# Minibinder design review: phosphoenolpyruvate–glycerone phosphotransferase

The target was phosphoenolpyruvate–glycerone phosphotransferase from Synergistota.

Target sequence: MIGILVVCHSFKASSGIAEIALQMAGEKARVVGVGGNEEGGIGTSTGKIYEALLDLLDECDGIVILPDLGSAVLSAKAALDFLEEEQKSRVLIADAPVLEGAVMAVVEASTGSSLEKVKQVAEEAHSLKKLRV

Starting binder: GLEELKAFARKVIREVKKGSAMDGMARSLLRILLAYEGMSPREKARQIRKVELMARGLEKQLRSPKSKLNAVDRRLGRELVVKMKEFVRMIRQ

Here is the predicted structure of the unmutated complex.
Amino acid sequence: MIGILVVCHSFKASSGIAEIALQMAGEKARVVGVGGNEEGGIGTSTGKIYEALLDLLDECDGIVILPDLGSAVLSAKAALDFLEEEQKSRVLIADAPVLEGAVMAVVEASTGSSLEKVKQVAEEAHSLKKLRV
Amino acid sequence: GLEELKAFARKVIREVKKGSAMDGMARSLLRILLAYEGMSPREKARQIRKVELMARGLEKQLRSPKSKLNAVDRRLGRELVVKMKEFVRMIRQ
């Protein structure tokens, strides 16, 4: 099972995105939102991301991280540096729109796809068009 | 013990740069420790595993020349690793 970690500057934002993604993939999905700084304000926390990674690695074979903005990427990378090499090899960061990428990632993960395929599918969200059918 | 590790995690939080990776690590540890005694036996076992993994992750960073941990982080981190491992060992006996 591949888990999805949504990292936003707001915990409410990441939680809402995780909820939408879970609804699209059903009960076979593992998707978690994390966000906010250590004081509960807008921002990110390496510690919160790291703790979420440890929880998910206990349940999942791999994790795809979907960050909302570039500074969330920095916090996620810092969290990865605390993982053992075996754990770190099971975690990828996807460069994708956070909502669309999370939905595509969790749906792909629910089909039993590999870690690399889930990341690739998440990143294909860049090509989604909402105004053209 | 648990109280000694809590106290040391608080010391780390006081002495490292706010918002740093070490600050975040110490705060995550403290959250686990503050809730620990109220956990079920099953949850306690999960959290001890997590504390052990956190200790190994910090130890890896302390050995890495490419780590962004500064001198204060490294001094406090070495002692924190020792205390985390001692706590895990004590619980598993």

All structures and outcomes here were predicted by computation, and none was checked by experiment.

## Helix 2 and the scaffold

The first candidate, R27→N, was predicted to enhance affinity greatly. On binder helix 2, both arginine and asparagine packed against target E38. Elsewhere, binder S28 gained packing against target G47, and binder L58 against target F82, so the shorter side chain may have let the binder settle closer. This became the working design.

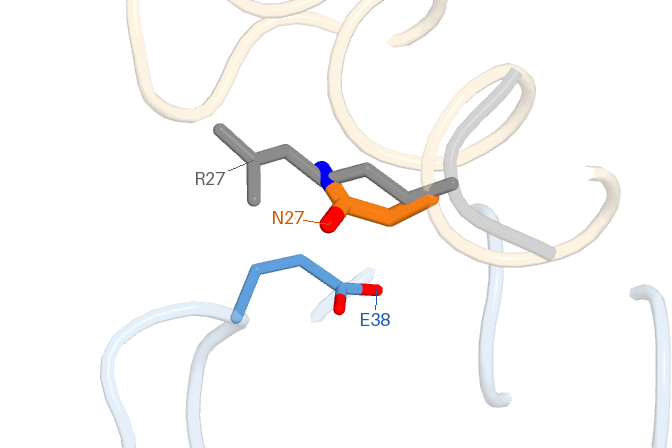
R27→N beside target E38, with the old side chain in gray, the new one in orange and the target's residues in blue. Dashes in these pictures mark polar contacts in a single prediction; the text goes by what most predictions agree on, which may be fewer bonds.

L5→A, on helix 1, was modelled as an affinity-neutral change. Neither side chain held a steady contact with the target. Binder K50 and L53 picked up packing against target E51 and L54, respectively, without evident benefit, and the working design stayed as it was.

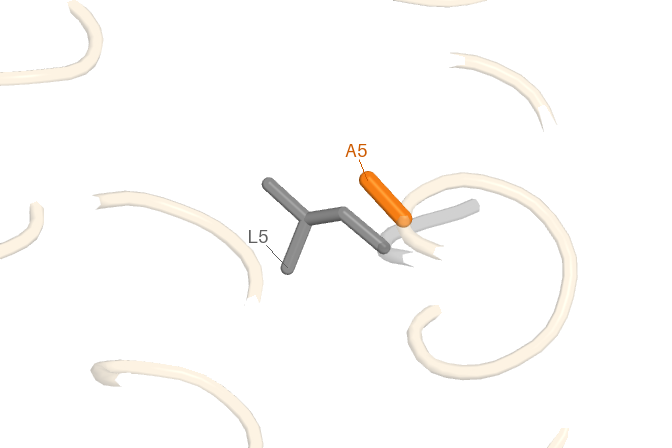
L5→A, with no target residue near enough to draw.

## Helix 3 against target F82

A candidate pairing G57→F with Q61→L came out far behind the working design in the prediction. Binder G57 had only grazed target F82, while binder Q61 had packed against D81 and F82 and hydrogen-bonded to the D81 backbone. The variant could not be placed reliably on the target. Crowding by phenylalanine or loss of the glutamine's hydrogen bond could each have been responsible.

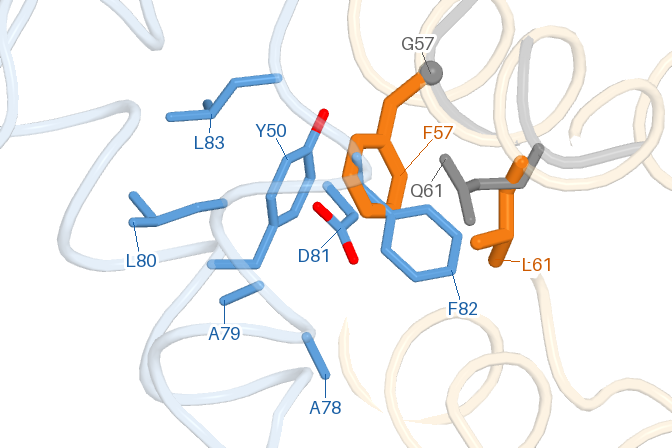
G57→F and Q61→L laid onto the earlier pose, near target Y50 and A78 through L83.

G57→V alone was predicted to reduce affinity. Valine reached target F82 and E84, and helix 2 made new contacts, but binder S28 lost its hold on target G47 and E51, and binder L53 lost a backbone hydrogen bond to target Y50. Even a modest side chain seemed to shift the way the binder sat, and glycine was retained.

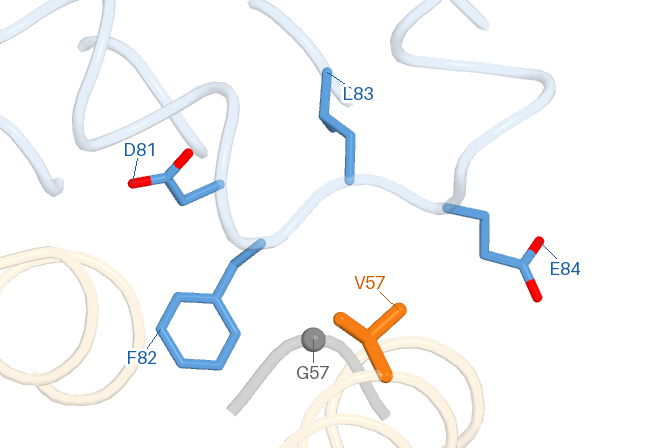
G57→V beside target D81, F82, L83 and E84.

## The Y50 and F82 patch and the supporting helices

Together, L5→A, S28→L and R74→K were computed to be affinity-enhancing. Serine had touched target G47 and hydrogen-bonded to E51, whereas leucine lay across G47, Y50 and E51. Binder L53 gained packing against target L54, although its hydrogen bond to Y50 lapsed, as did the salt bridge from binder R31 to target E51. Binder positions 5 and 74 made no lasting target contact, so leucine's broader nonpolar surface was the likeliest cause, though it was not isolated. All three swaps were carried forward.

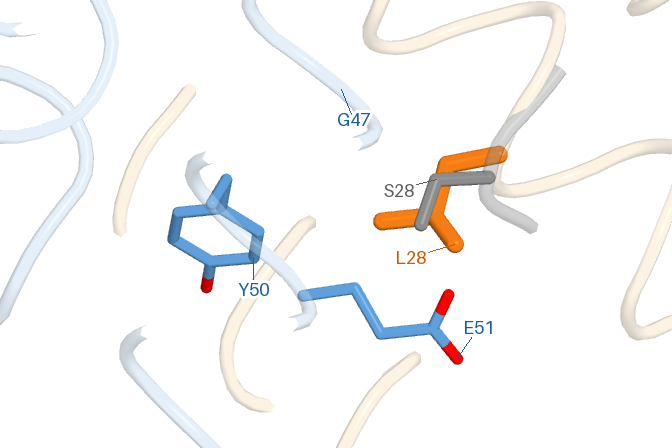
S28→L with target G47, Y50 and E51.

The prediction put I48→V level with the working design. This helix 3 position had no stable contact with the target before or after losing a methyl group, and the swap was not kept.

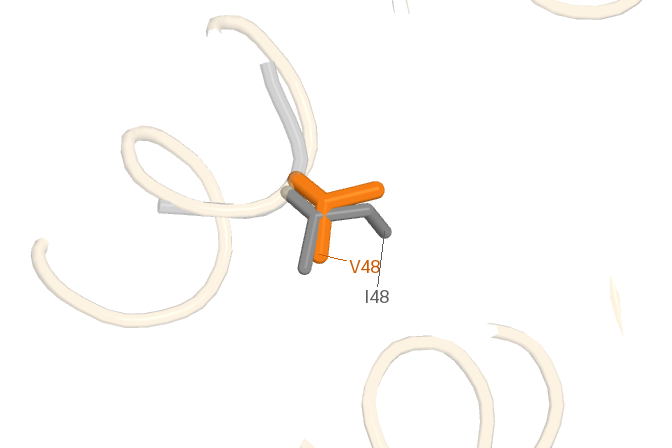
I48→V, with no target residue within drawing range.

L58→I was predicted to be neutral with respect to affinity. Isoleucine rested against target F82 as leucine had. Binder R31 regained its salt bridge to target E51, and the backbones of binder L53 and M54 hydrogen-bonded to target Y50, but these additions brought no clear advantage. The working design was unchanged.

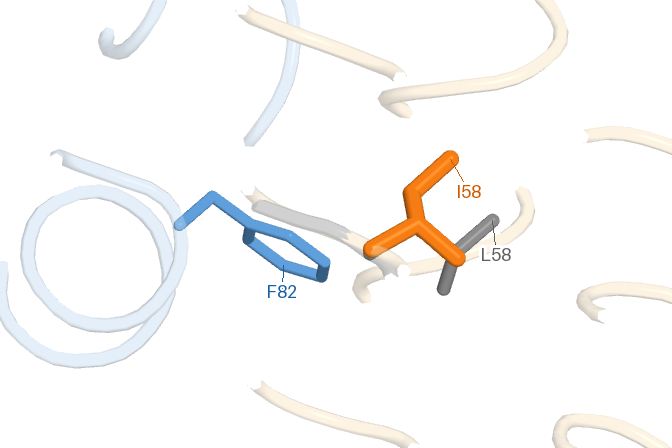
L58→I next to target F82.

Combining L58→I with I91→A gave a modelled gain in affinity. Binder I58 again met target F82, while position 91, on helix 4, made no steady target contact. Binder R31 traded target E38 for E51 as its salt-bridge partner, binder K50 packed against E51, and binder D23 came near the like-charged E38. Since L58→I alone had been neutral, the gain presumably involved I91→A or the pairing, but the contacts did not explain it. Both swaps joined the working design.

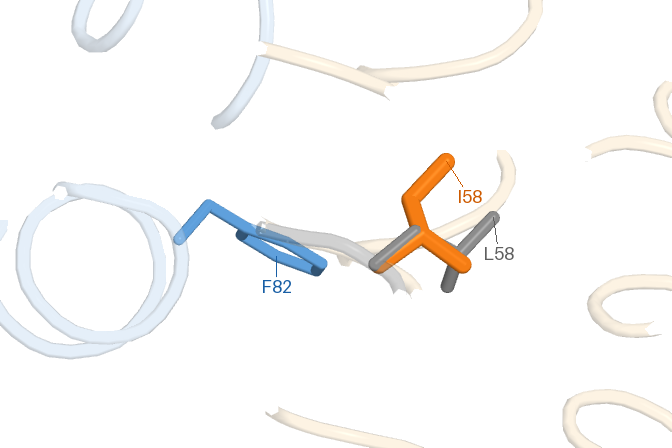
L58→I in the paired candidate, with target F82.

## Across the face of helices 2 and 3

The candidate carrying G24→H, L28→Q and L53→H was computed to fall far behind the working design. Binder G24 had only brushed target E38, S45 and G47. Histidine there hydrogen-bonded to E38, G47 and E51, while binder Q28 bonded to target E51 and binder H53 to target E84 and Q87. However, the packing of binder L28 against target G47 and Y50 was gone, and binder A21 and N27 lost target T46 and E38. The new polar bonds apparently could not replace a close fit along helix 2.

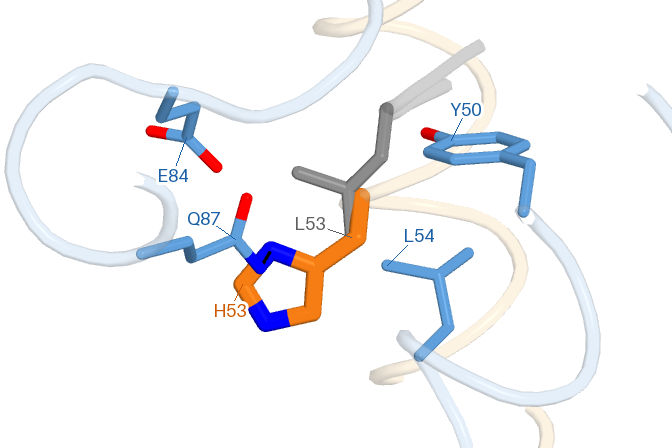
L53→H among target Y50, L54, E84 and Q87.

G57→Y was predicted to reduce affinity sharply. Where glycine had lightly touched target F82, tyrosine left the binder without a dependable placement. As a single swap, it suggested that there was no room for an aromatic ring at this point on helix 3.

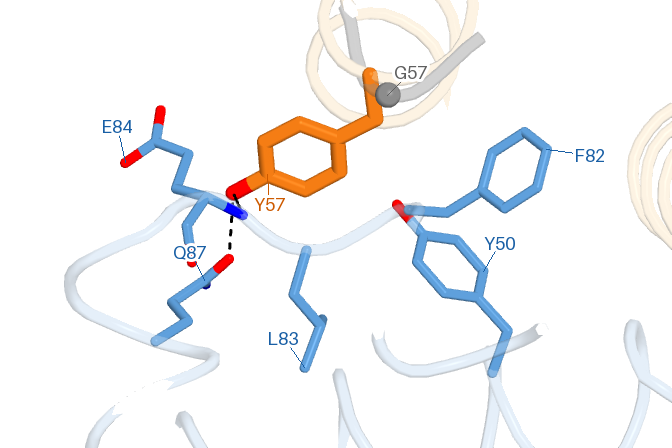
G57→Y with target Y50, F82, L83, E84 and Q87.

L28→K, R46→L and Q61→M together were modelled as affinity-reducing. The binder took a different pose. Its residue 28 left target G47, Y50 and E51 to pack against L54 and form salt bridges with D55 and D58. Binder L46 lacked arginine's bridge to D55, and binder M61 gave up the D81 hydrogen bond to lie against target G47, Y50 and F82. Rearranging charged and nonpolar groups may have favored this poorer fit, but no single swap could be blamed.

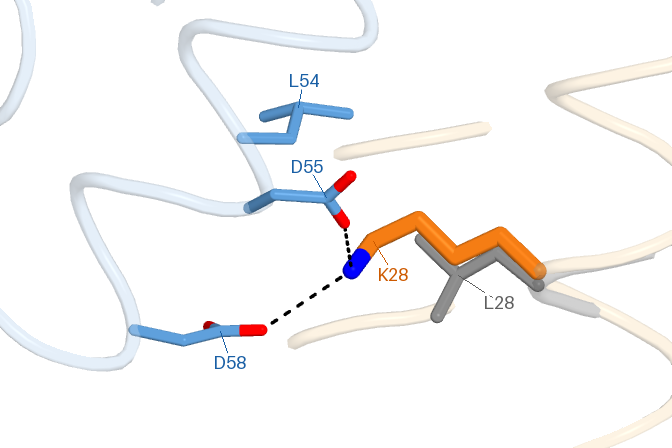
L28→K near target L54, D55 and D58, with the old binder laid onto the new pose.

With K50→V and G57→F, the next candidate trailed the working design by a wide predicted margin. No trustworthy pose emerged. Binder K50 had packed against target E51 and L54 and formed salt bridges with E51 and D55, which uncharged valine could not do. A ring at binder position 57 had already accompanied the same uncertainty, so the cost of losing the lysine remained unknown.

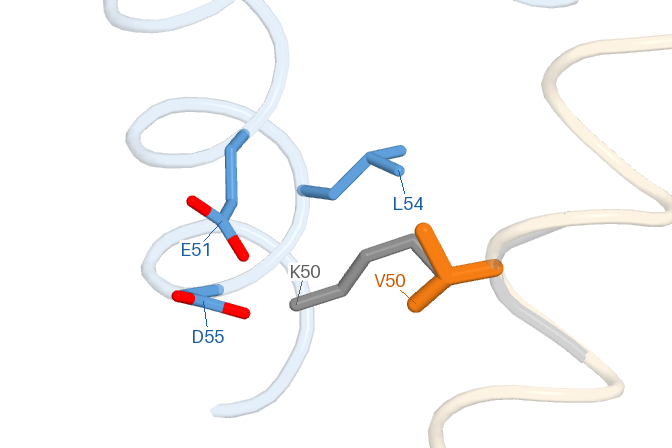
K50→V laid onto the earlier pose, beside target E51, L54 and D55.

## Helix 2 beside target E38 to G47

G24→S, M25→F and I58→Y were jointly predicted to weaken binding greatly. Serine went beyond glycine's light contact, hydrogen-bonding to target E38 and S45 and to the backbones of T46 and G47. Phenylalanine kept methionine's contacts with target Y50 and F82 and added T46 and G47, while tyrosine stayed against F82. Yet binder A21 lost target T46 and binder L28 lost target Y50, suggesting that the added bulk displaced useful packing.

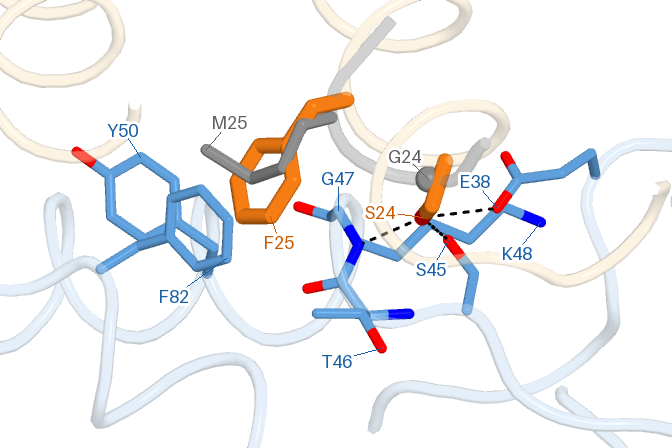
G24→S and M25→F with target E38, S45 through K48, Y50 and F82.

On its own, G24→K was a strongly affinity-reducing change in the model. Lysine packed against target E38 and T46 without forming a salt bridge, and binder N27 and A21 lost their contacts with those same residues. Farther away, binder R49 gained a bridge to target D58, while binder K60 approached the like-charged target K88. Space near this target loop seemed to matter more than complementary charge.

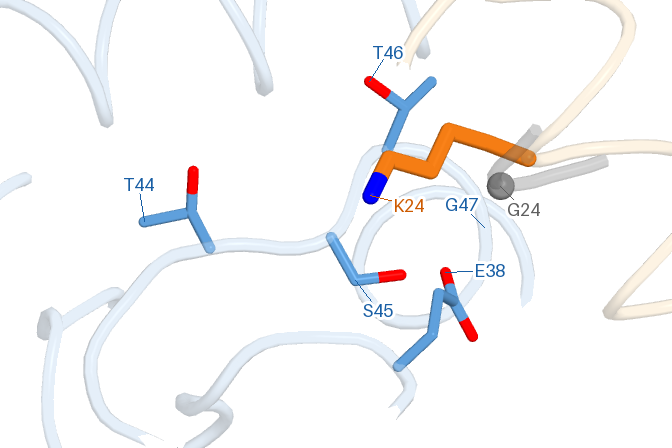
G24→K beside target E38 and T44 through G47.

## Helix 3 near target L54

L53→S came out about even with the working design in predicted affinity. Serine preserved leucine's contact with target L54, and its backbone hydrogen-bonded to target Y50. A large nonpolar side chain therefore appeared dispensable here, though the working design kept leucine.

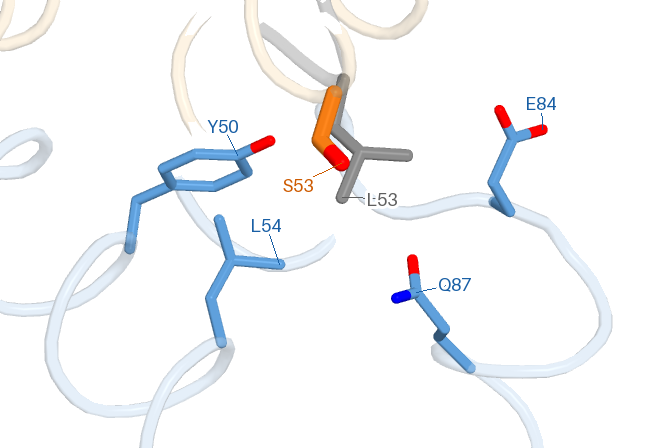
L53→S with target Y50, L54, E84 and Q87.

L53→R with G57→M was predicted to lower affinity by a large amount. Arginine merely skimmed target Y50, L54, D58 and Q87, where leucine had packed against L54. Methionine reached target F82, L83 and E84, while binder K60 lost its hydrogen bond to the target D81 backbone and binder K50 its packing against E51. This fitted crowding at binder position 57, although arginine may have contributed.

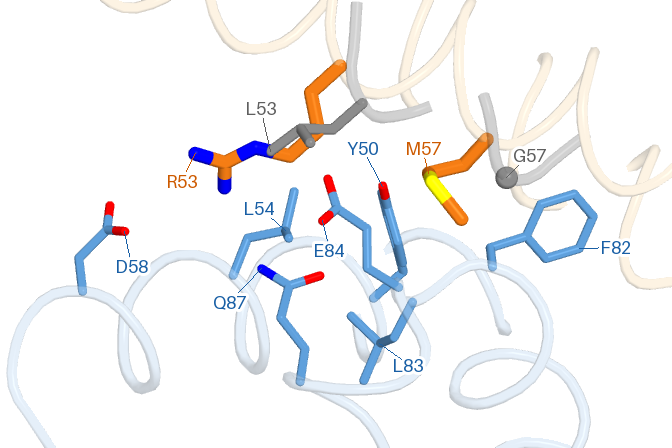
L53→R and G57→M near target Y50, L54, D58, F82 through E84, and Q87.

## The whole interface

The best design overall carried L5→A, R27→N, S28→L, L58→I, R74→K and I91→A. It was predicted to bind far better than the starting binder, and its interface was modelled with confidence.

Final binder: GLEEAKAFARKVIREVKKGSAMDGMANLLLRILLAYEGMSPREKARQIRKVELMARGIEKQLRSPKSKLNAVDKRLGRELVVKMKEFVRMARQ

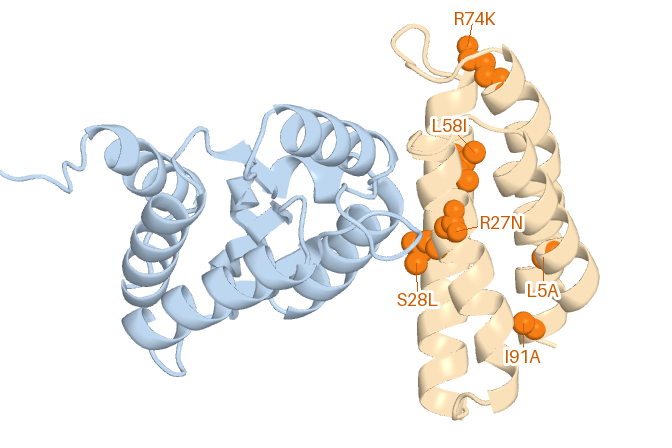
The final complex, with the target in pale blue, the binder in pale orange and side chains that differ from the start as orange spheres.

The predictions favored nonpolar side chains over target Y50 and F82, supplied by binder A21, M25, L28, M54 and either isoleucine or leucine at 58. Around that patch, the positively charged binder residues R31, R46, K50 and K60 met the target's acidic E51, D55 and E85, and binder K60 and Q61 hydrogen-bonded to the target backbone at D81. Most of these roles were inferred from the modelled complex rather than from single swaps. At binder position 27, asparagine was strongly preferred to arginine, while position 53 accepted leucine or serine.

The predictions also favored glycine at binder positions 24 and 57, where the helices appeared to pass closest to the target. Every candidate with a side chain at either site fared worse, even when it gained contacts. The changes to avoid were added bulk at those two positions and, more tentatively, trading the packing of binder L28 for polar or charged contacts.